# Substitutions in a nanobody designed against a Psychrosphaera response regulator

The target is a response regulator from an unclassified Psychrosphaera, possibly a single domain of it.

Target sequence: MINLLLVDDDQDDIYFFKQAVKKVALPINLSTYRDGKEICDYLAVNKDCENSIVLLDLNMPGIGGLETLRIIRQSLGLVTLPVLIYTTSKNVKDIEESYKIGASSYIKKLDTINEIAAFLKSVVGFWAIYNRAINT

Starting nanobody (VHH), numbered sequentially rather than by an antibody scheme: QVKLEESGGGLVQAGGSLRLSCAASGSISSIGGMGWFRQAPGKEREFVADIRLDDGKTYYADSVKGRFTIYRDNYKNTVYLQMNSLKPEDTAVYYCNADRERTVYVYWGQGTQVTVSS

Co-folded model of the target and the binder:
């Protein structure tokens, strides 16, 4: 079971992502967080993130995605937690700063349920294999 | 636990119409959305339509926009899919589903067959 933590304030983007999770029928537990404060509060209490992947939008109200990533890596010390940026921003500075802070990947938001489903099969399949090997 | 019961499938000629129904029962207080996927033999399950229960916002697959309409009856916890201008390509088993607001704990119906003859 992979715990997928989607951090995004856009209800339509969350909705499309939910439909993709329904489509793939993979062992995914999806939880949604509307801003950086919500995900940081959750992670501060739930630091056992062995089977977790964070999908983080950069364009959110409040502290925004880059500061959220910084808090996760630096204040919370969660350096091994996969944090994948999942955003509409194509700004090269956003890409560079995300990796500098410690993003695991940078992904431009996908346009269709089928594209998100294909992405989920790839990402979940990869992490499920490695996470299982670590714990055996 | 949530139980979903579908009805309204059947055989129809191309250009015809059908209305699918899905009634939800059980622990329904935290359901955030209800909708439909379909699966034709040998194909992957495909999104069709969904309705967000808090504000009634609707979503459709491009292949059905303008032909299908999803709507709800709040008093009966029932969602309907009106399917007009049906095509042979719409032939599939249609599955009702429901999910919770903050997590995707998906409940699925048993499926209802829709067959569109040419």

All structures and changes in binding described here are computed predictions, not measurements.

## 1. D99K

D99K, in CDR3, is strongly disfavored by the calculation, and the starting design remains the incumbent. Binder Asp99 lies against target Lys22 and forms a salt bridge with it, whereas the variant cannot be placed reliably on the target. Reversing the charge probably turns an attraction into a repulsion between lysines.

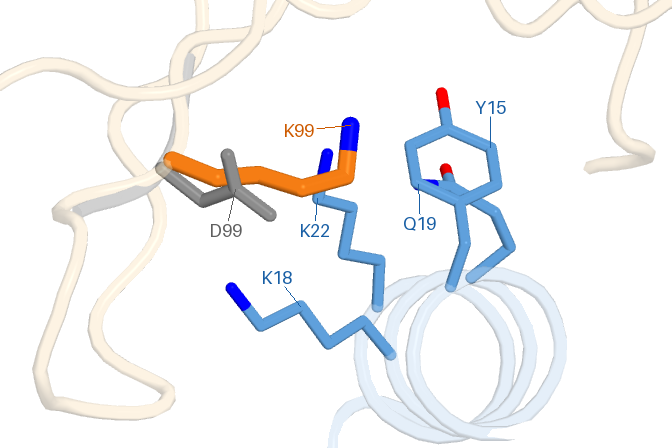
D99K overlaid on the incumbent's pose, with the old side chain gray, the new one orange, and target Tyr15, Lys18, Gln19 and Lys22 blue. These views use one predicted model apiece and draw its polar contacts as dashes; some don't hold up in repeat predictions, and the text doesn't count them.

## 2. R100W

The calculation is indifferent to the CDR3 substitution R100W, which is not kept. Arginine and tryptophan both hydrogen-bond to target Lys18 through the binder's backbone. A main-chain contact can survive a change of side chain, which may explain why such different residues fare alike.

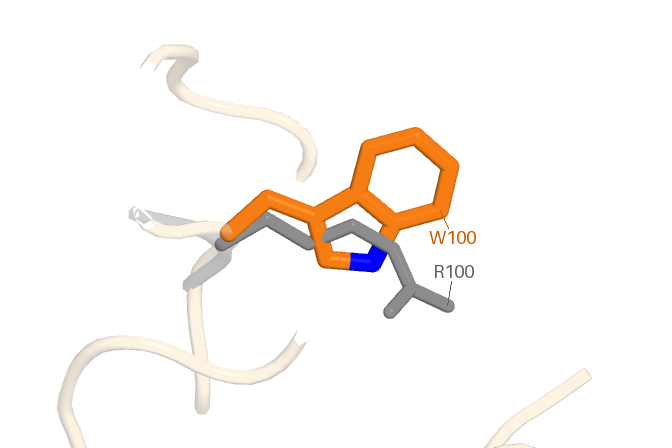
R100W, with no target residue near enough to be drawn.

## 3. Y105E

Y105E, also in CDR3, is neither favored nor disfavored, so the incumbent stands. Binder Tyr105 only grazes target Asn29, and glutamate finds no lasting partner. A hydrogen bond from binder Arg102 to the backbone of target Thr32 disappears at no evident cost. Position 105 appears peripheral to the interface.

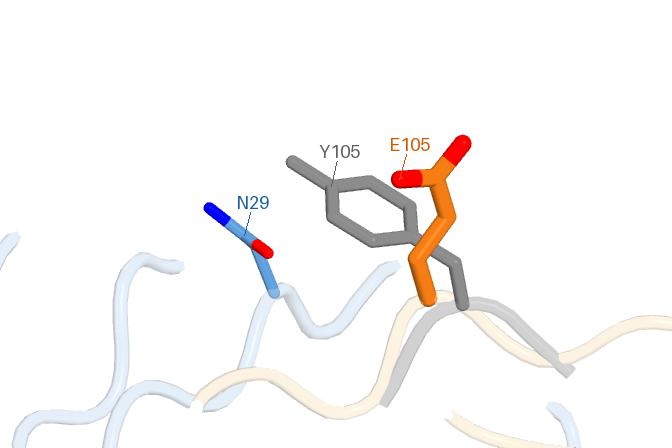
Y105E beside target Asn29.

## 4. N97L

The calculation disfavors N97L, at the base of CDR3, and asparagine stays. Binder Asn97 rests against target Lys22 and hydrogen-bonds to it; with leucine, no dependable binding mode emerges. Leucine is similar in size but cannot accept a hydrogen bond through its side chain, so it plausibly deprives the lysine's charged tip of a polar partner.

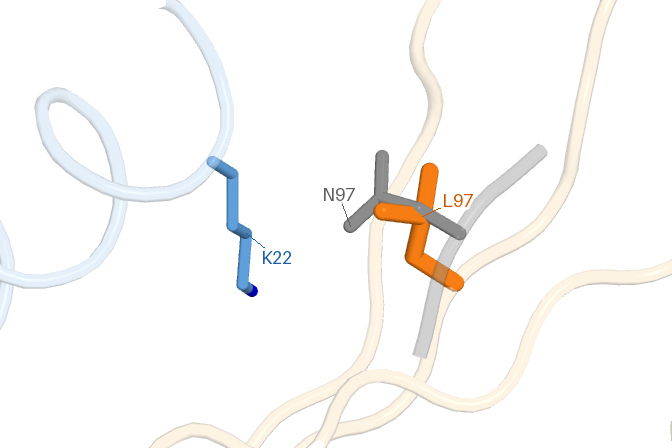
N97L beside target Lys22.

## 5. N97Y

N97Y is likewise disfavored and is discarded. The variant's placement is uncertain, so nothing shows whether tyrosine can replace the asparagine's hydrogen bond to target Lys22. Its hydroxyl is polar but sits at the end of a large ring. Together with N97L, this suggests that the site needs both polarity and a short reach.

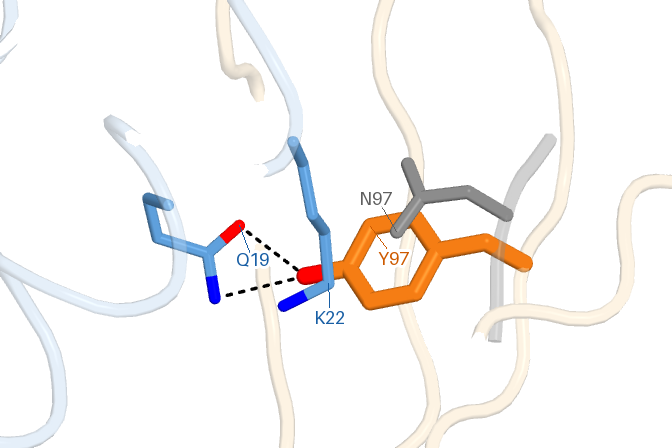
N97Y with target Gln19 and Lys22.

## 6. R102Y

In CDR3, R102Y is disfavored relative to the incumbent and is not adopted. Binder Arg102 pairs its backbone with that of target Thr32 and forms a salt bridge with target Glu38, despite the nearby positive charge of target Arg34. The tyrosine variant yields no trustworthy complex. A rigid ring may fit poorly along this target strand, but the cause is unresolved.

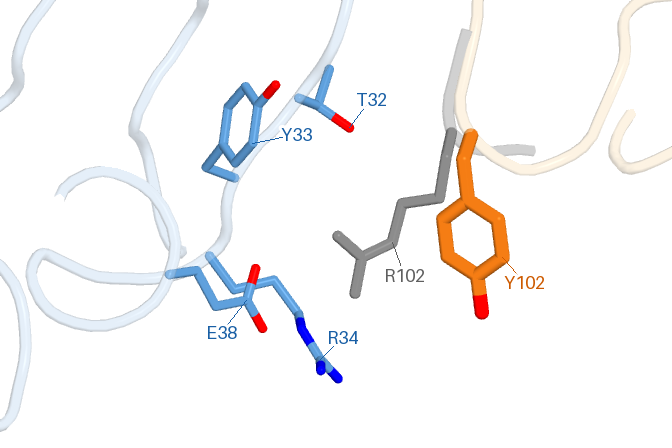
R102Y with target Thr32, Tyr33, Arg34 and Glu38.

## 7. V106T

V106T, late in CDR3, is disfavored by the calculation, leaving valine in place. Binder Val106 sits against target Lys22, while the variant has no well-defined position on the target. Threonine preserves valine's shape but exchanges a methyl for a hydroxyl, which is probably a poorer neighbor for the hydrocarbon stem of the lysine.

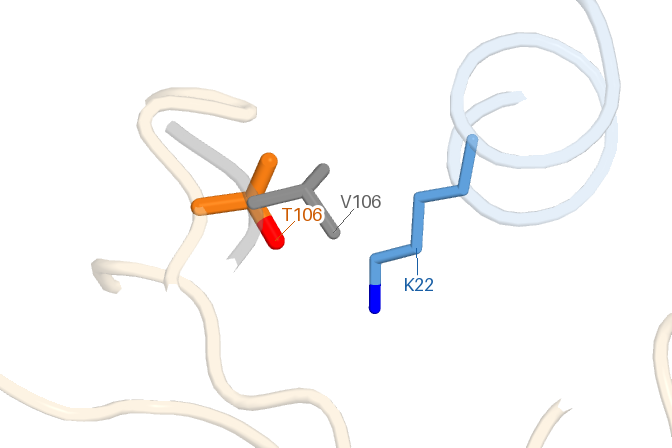
V106T beside target Lys22.

## 8. Y59R

The CDR2 substitution Y59R is heavily disfavored and is rejected. Binder Tyr59 hydrogen-bonds to target Asp12 and leans on target Tyr15; the arginine variant gives no reliable arrangement. Although arginine could in principle pair with the aspartate, its charge probably suits the adjacent aromatic surface poorly.

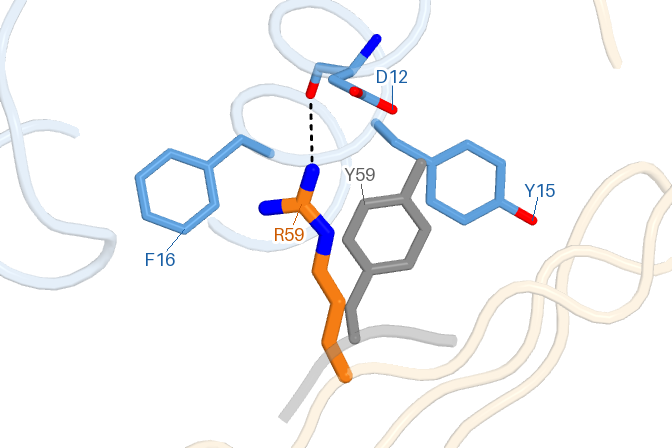
Y59R with target Asp12, Tyr15 and Phe16.

## 9. Y59W

Y59W comes out about level with the incumbent, which is retained. Tryptophan keeps the contact with target Tyr15 but loses the hydrogen bond to target Asp12, and binder Arg52 comes to rest against target Gln11. Nonpolar contact therefore seems to matter more at position 59 than the hydrogen bond, although the new contact could be compensating.

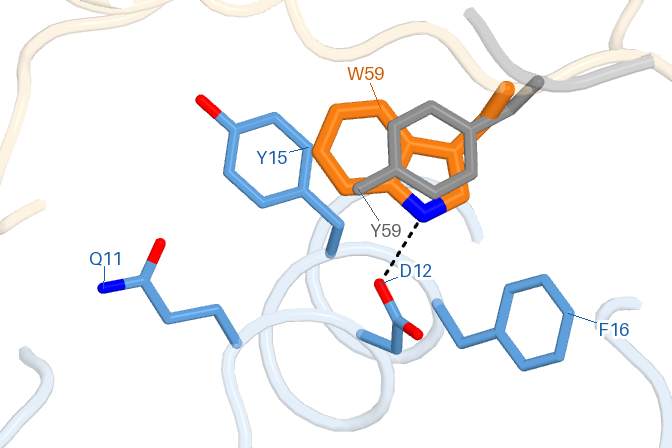
Y59W with target Gln11, Asp12, Tyr15 and Phe16.

## 10. E101T

The calculation shows no preference for E101T, in CDR3, and it is not carried forward. Threonine makes the same backbone hydrogen bond to target Lys18 as glutamate. Despite the nearby lysine, the negative charge at binder position 101 appears to contribute little.

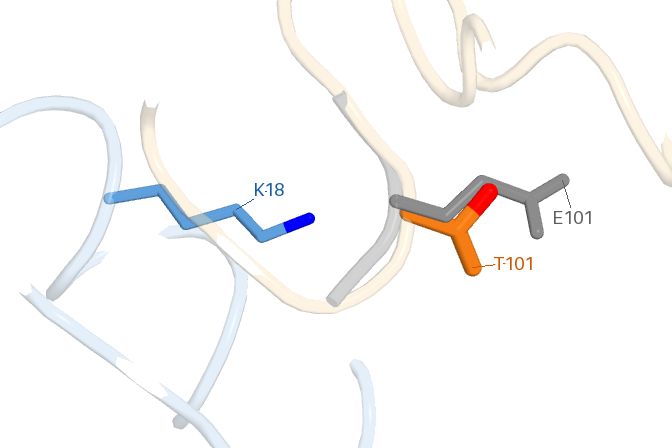
E101T beside target Lys18.

## 11. V104L

V104L is favored by the calculation and becomes the incumbent. Like valine, leucine at this CDR3 position nestles against Lys18 and Val21 on a target helix and Leu30 on a target strand, while its backbone hydrogen-bonds to that of Leu30. Because the partners are unchanged, they do not by themselves explain the gain. The longer side chain may fill the space between helix and strand more completely.

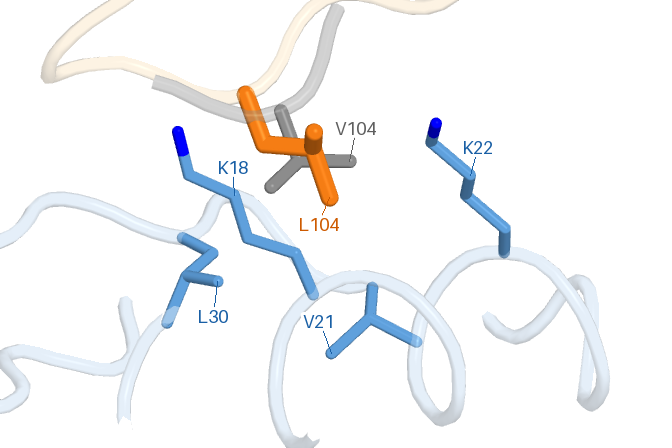
V104L among target Lys18, Val21, Lys22 and Leu30.

## 12. L104I

Against the new incumbent, L104I is disfavored, and leucine is kept. Isoleucine retains the backbone pairing and the contacts with target Lys18 and Leu30, but no longer reaches target Val21. Since the two residues are isomers, shape is the likely cause: isoleucine branches next to the backbone, whereas leucine carries its bulk farther out.

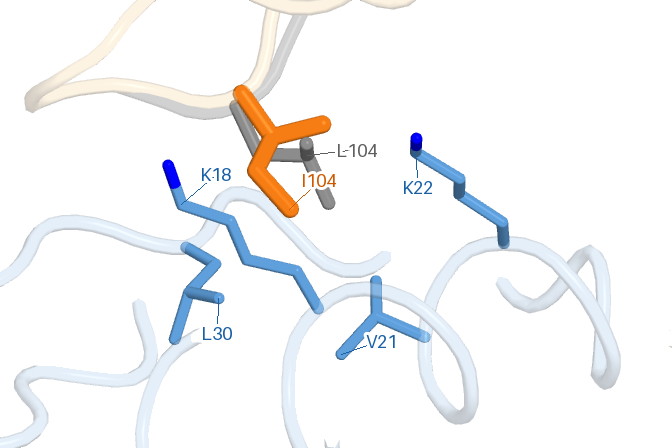
L104I among target Lys18, Val21, Lys22 and Leu30.

## 13. Y59R in the Leu104 background

Y59R is again strongly disfavored and is set aside. In this incumbent, binder Tyr59 touches target Phe16 as well as Tyr15 and still hydrogen-bonds to target Asp12. The variant once more lacks a credible bound geometry, supporting the inference that this aromatic patch is a poor site for a positive charge.

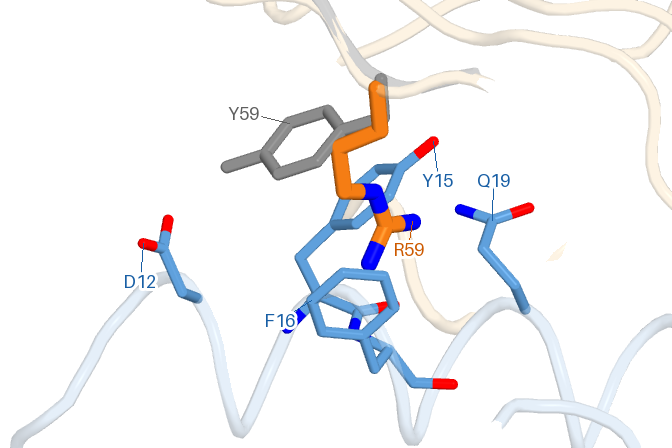
Y59R overlaid on the incumbent's pose, with target Asp12, Tyr15, Phe16 and Gln19.

## 14. Y59L

The calculation favors Y59L, which joins V104L in the incumbent. Leucine gives up the hydrogen bond to target Asp12 but stays against target Tyr15 and Phe16. Elsewhere in CDR2, the backbones of binder Asp50 and Ile51 gain hydrogen bonds to target Tyr15, and binder Arg52 gains one to the backbone of target Gln11. A smaller hydrophobic residue may let the loop settle closer to the helix while still covering the aromatic patch.

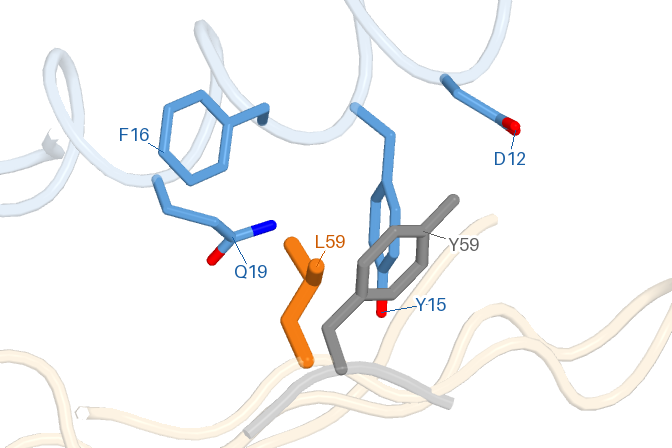
Y59L with target Asp12, Tyr15, Phe16 and Gln19.

## 15. E101G

E101G is favored and is added to the incumbent. Glycine only brushes target Lys18, losing the backbone hydrogen bond that glutamate makes there, and a salt bridge that binder Asp99 forms with that lysine in the preceding incumbent also goes. In exchange, binder Thr103 hydrogen-bonds to target Ser31. Since E101T removed the charge without benefit in an earlier background, the gain may come from glycine's flexibility, which could ease CDR3 toward the target strand.

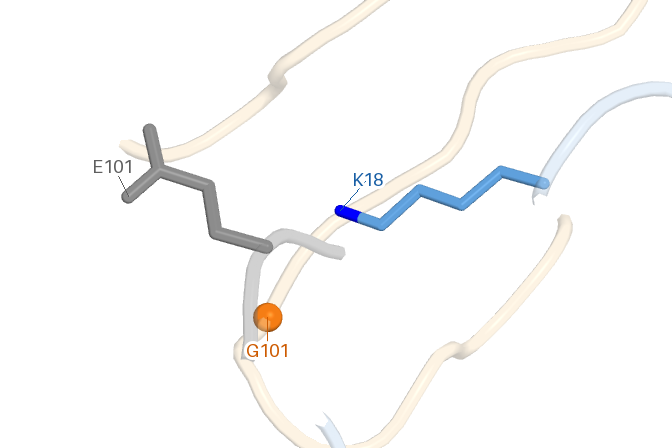
E101G beside target Lys18.

## 16. L104V

The reversion L104V is disfavored by a wide margin, so leucine remains. Valine keeps its hold on target Lys18 and Leu30 but here misses target Val21. Binder Gly101 gains a backbone hydrogen bond to target Lys18, yet binder Arg102 and Thr103 lose hydrogen bonds to target Thr32 and Ser31, respectively. The salt bridge from binder Glu44 to target Lys121 also breaks. These scattered losses suggest that position 104 helps seat the wider interface.

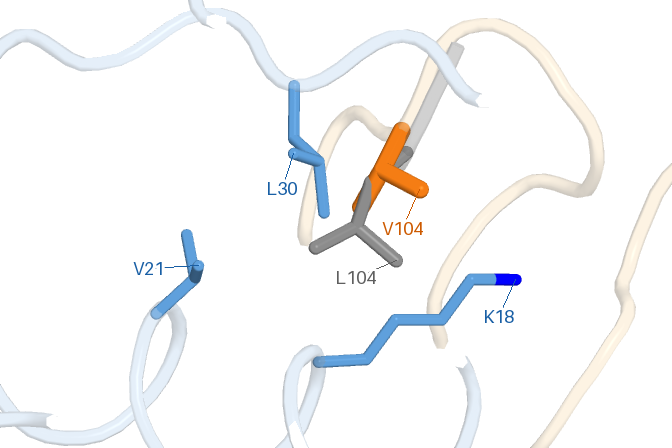
L104V among target Lys18, Val21 and Leu30.

## 17. R102L

R102L leaves predicted binding essentially unchanged, and arginine is retained. Leucine preserves the backbone hydrogen bonding to target Thr32. It loses the salt bridge to target Glu38 and the contact with target Arg34, but also removes the like-charge pairing with the latter, and these effects may cancel. The earlier R102Y result thus probably reflects more than lost charge, although the backgrounds differ.

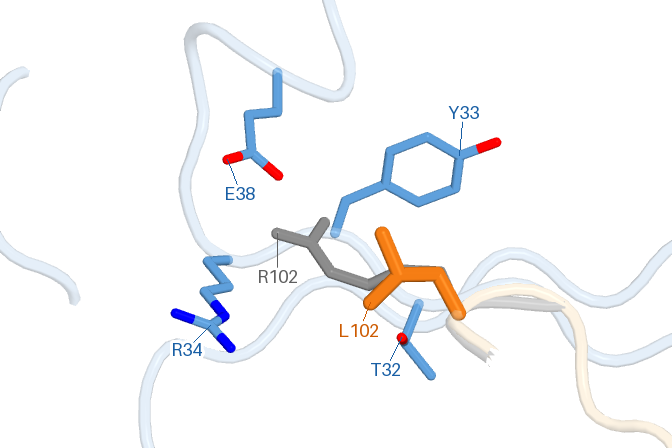
R102L with target Thr32, Tyr33, Arg34 and Glu38.

## 18. L104M

L104M is neither favored nor disfavored by the calculation, and the incumbent stands. Methionine reproduces leucine's contacts with target Lys18, Val21 and Leu30, including the backbone pairing, and binder Asp99 regains its salt bridge to target Lys18. Neither methionine nor leucine branches at the beta carbon, which may be why both suit a site where valine and isoleucine fare worse.

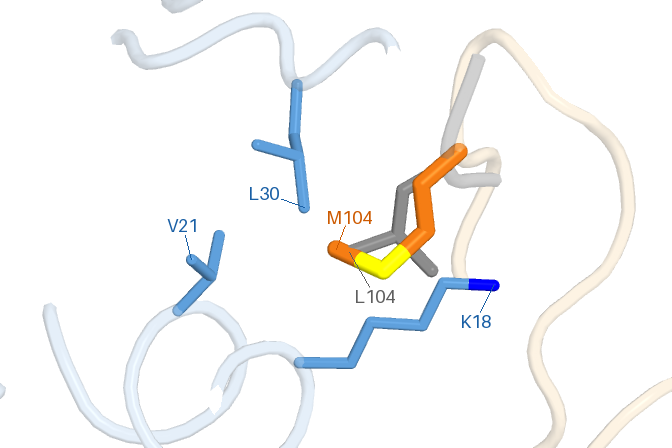
L104M among target Lys18, Val21 and Leu30.

## The final design and what the target wants

The best design combines Y59L, E101G and V104L. It is strongly favored over the starting nanobody, and its interface is predicted with confidence.

Final sequence: QVKLEESGGGLVQAGGSLRLSCAASGSISSIGGMGWFRQAPGKEREFVADIRLDDGKTLYADSVKGRFTIYRDNYKNTVYLQMNSLKPEDTAVYYCNADRGRTLYVYWGQGTQVTVSS

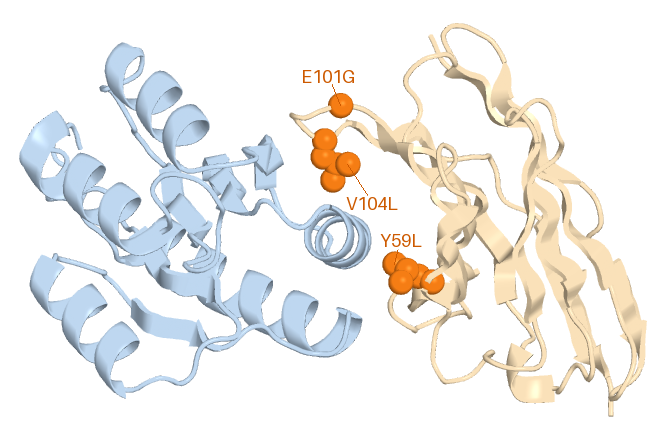
The final complex, with the target pale blue, the binder pale orange and the substitutions Y59L, E101G and V104L as orange spheres.

The predictions favor a binder that surrounds target Lys22. They prefer an acidic residue at binder position 99, a short polar one at 97 and a nonpolar one at 106, and disfavor lysine at 99, leucine or tyrosine at 97, and threonine at 106. Binder Phe37, Asp50 and Trp108 also meet this lysine, and binder Glu44 pairs with target Lys23 and Lys121, but these positions are untested.

At the hydrophobic sites, shape appears decisive. Binder position 104 does best with leucine or methionine spanning target Lys18, Val21 and Leu30, and worse with beta-branched residues. Against target Tyr15 and Phe16, binder position 59 favors leucine, tolerates aromatic rings and fares very poorly with arginine.

Where CDR3 binds mainly through its backbone or lies at the margin, as at positions 100, 102 and 105, the side chain seems to matter less, although tyrosine at 102 is disfavored. In this loop, the predictions favor a flexible glycine at 101 and a main chain that stays paired with target Leu30 and Thr32.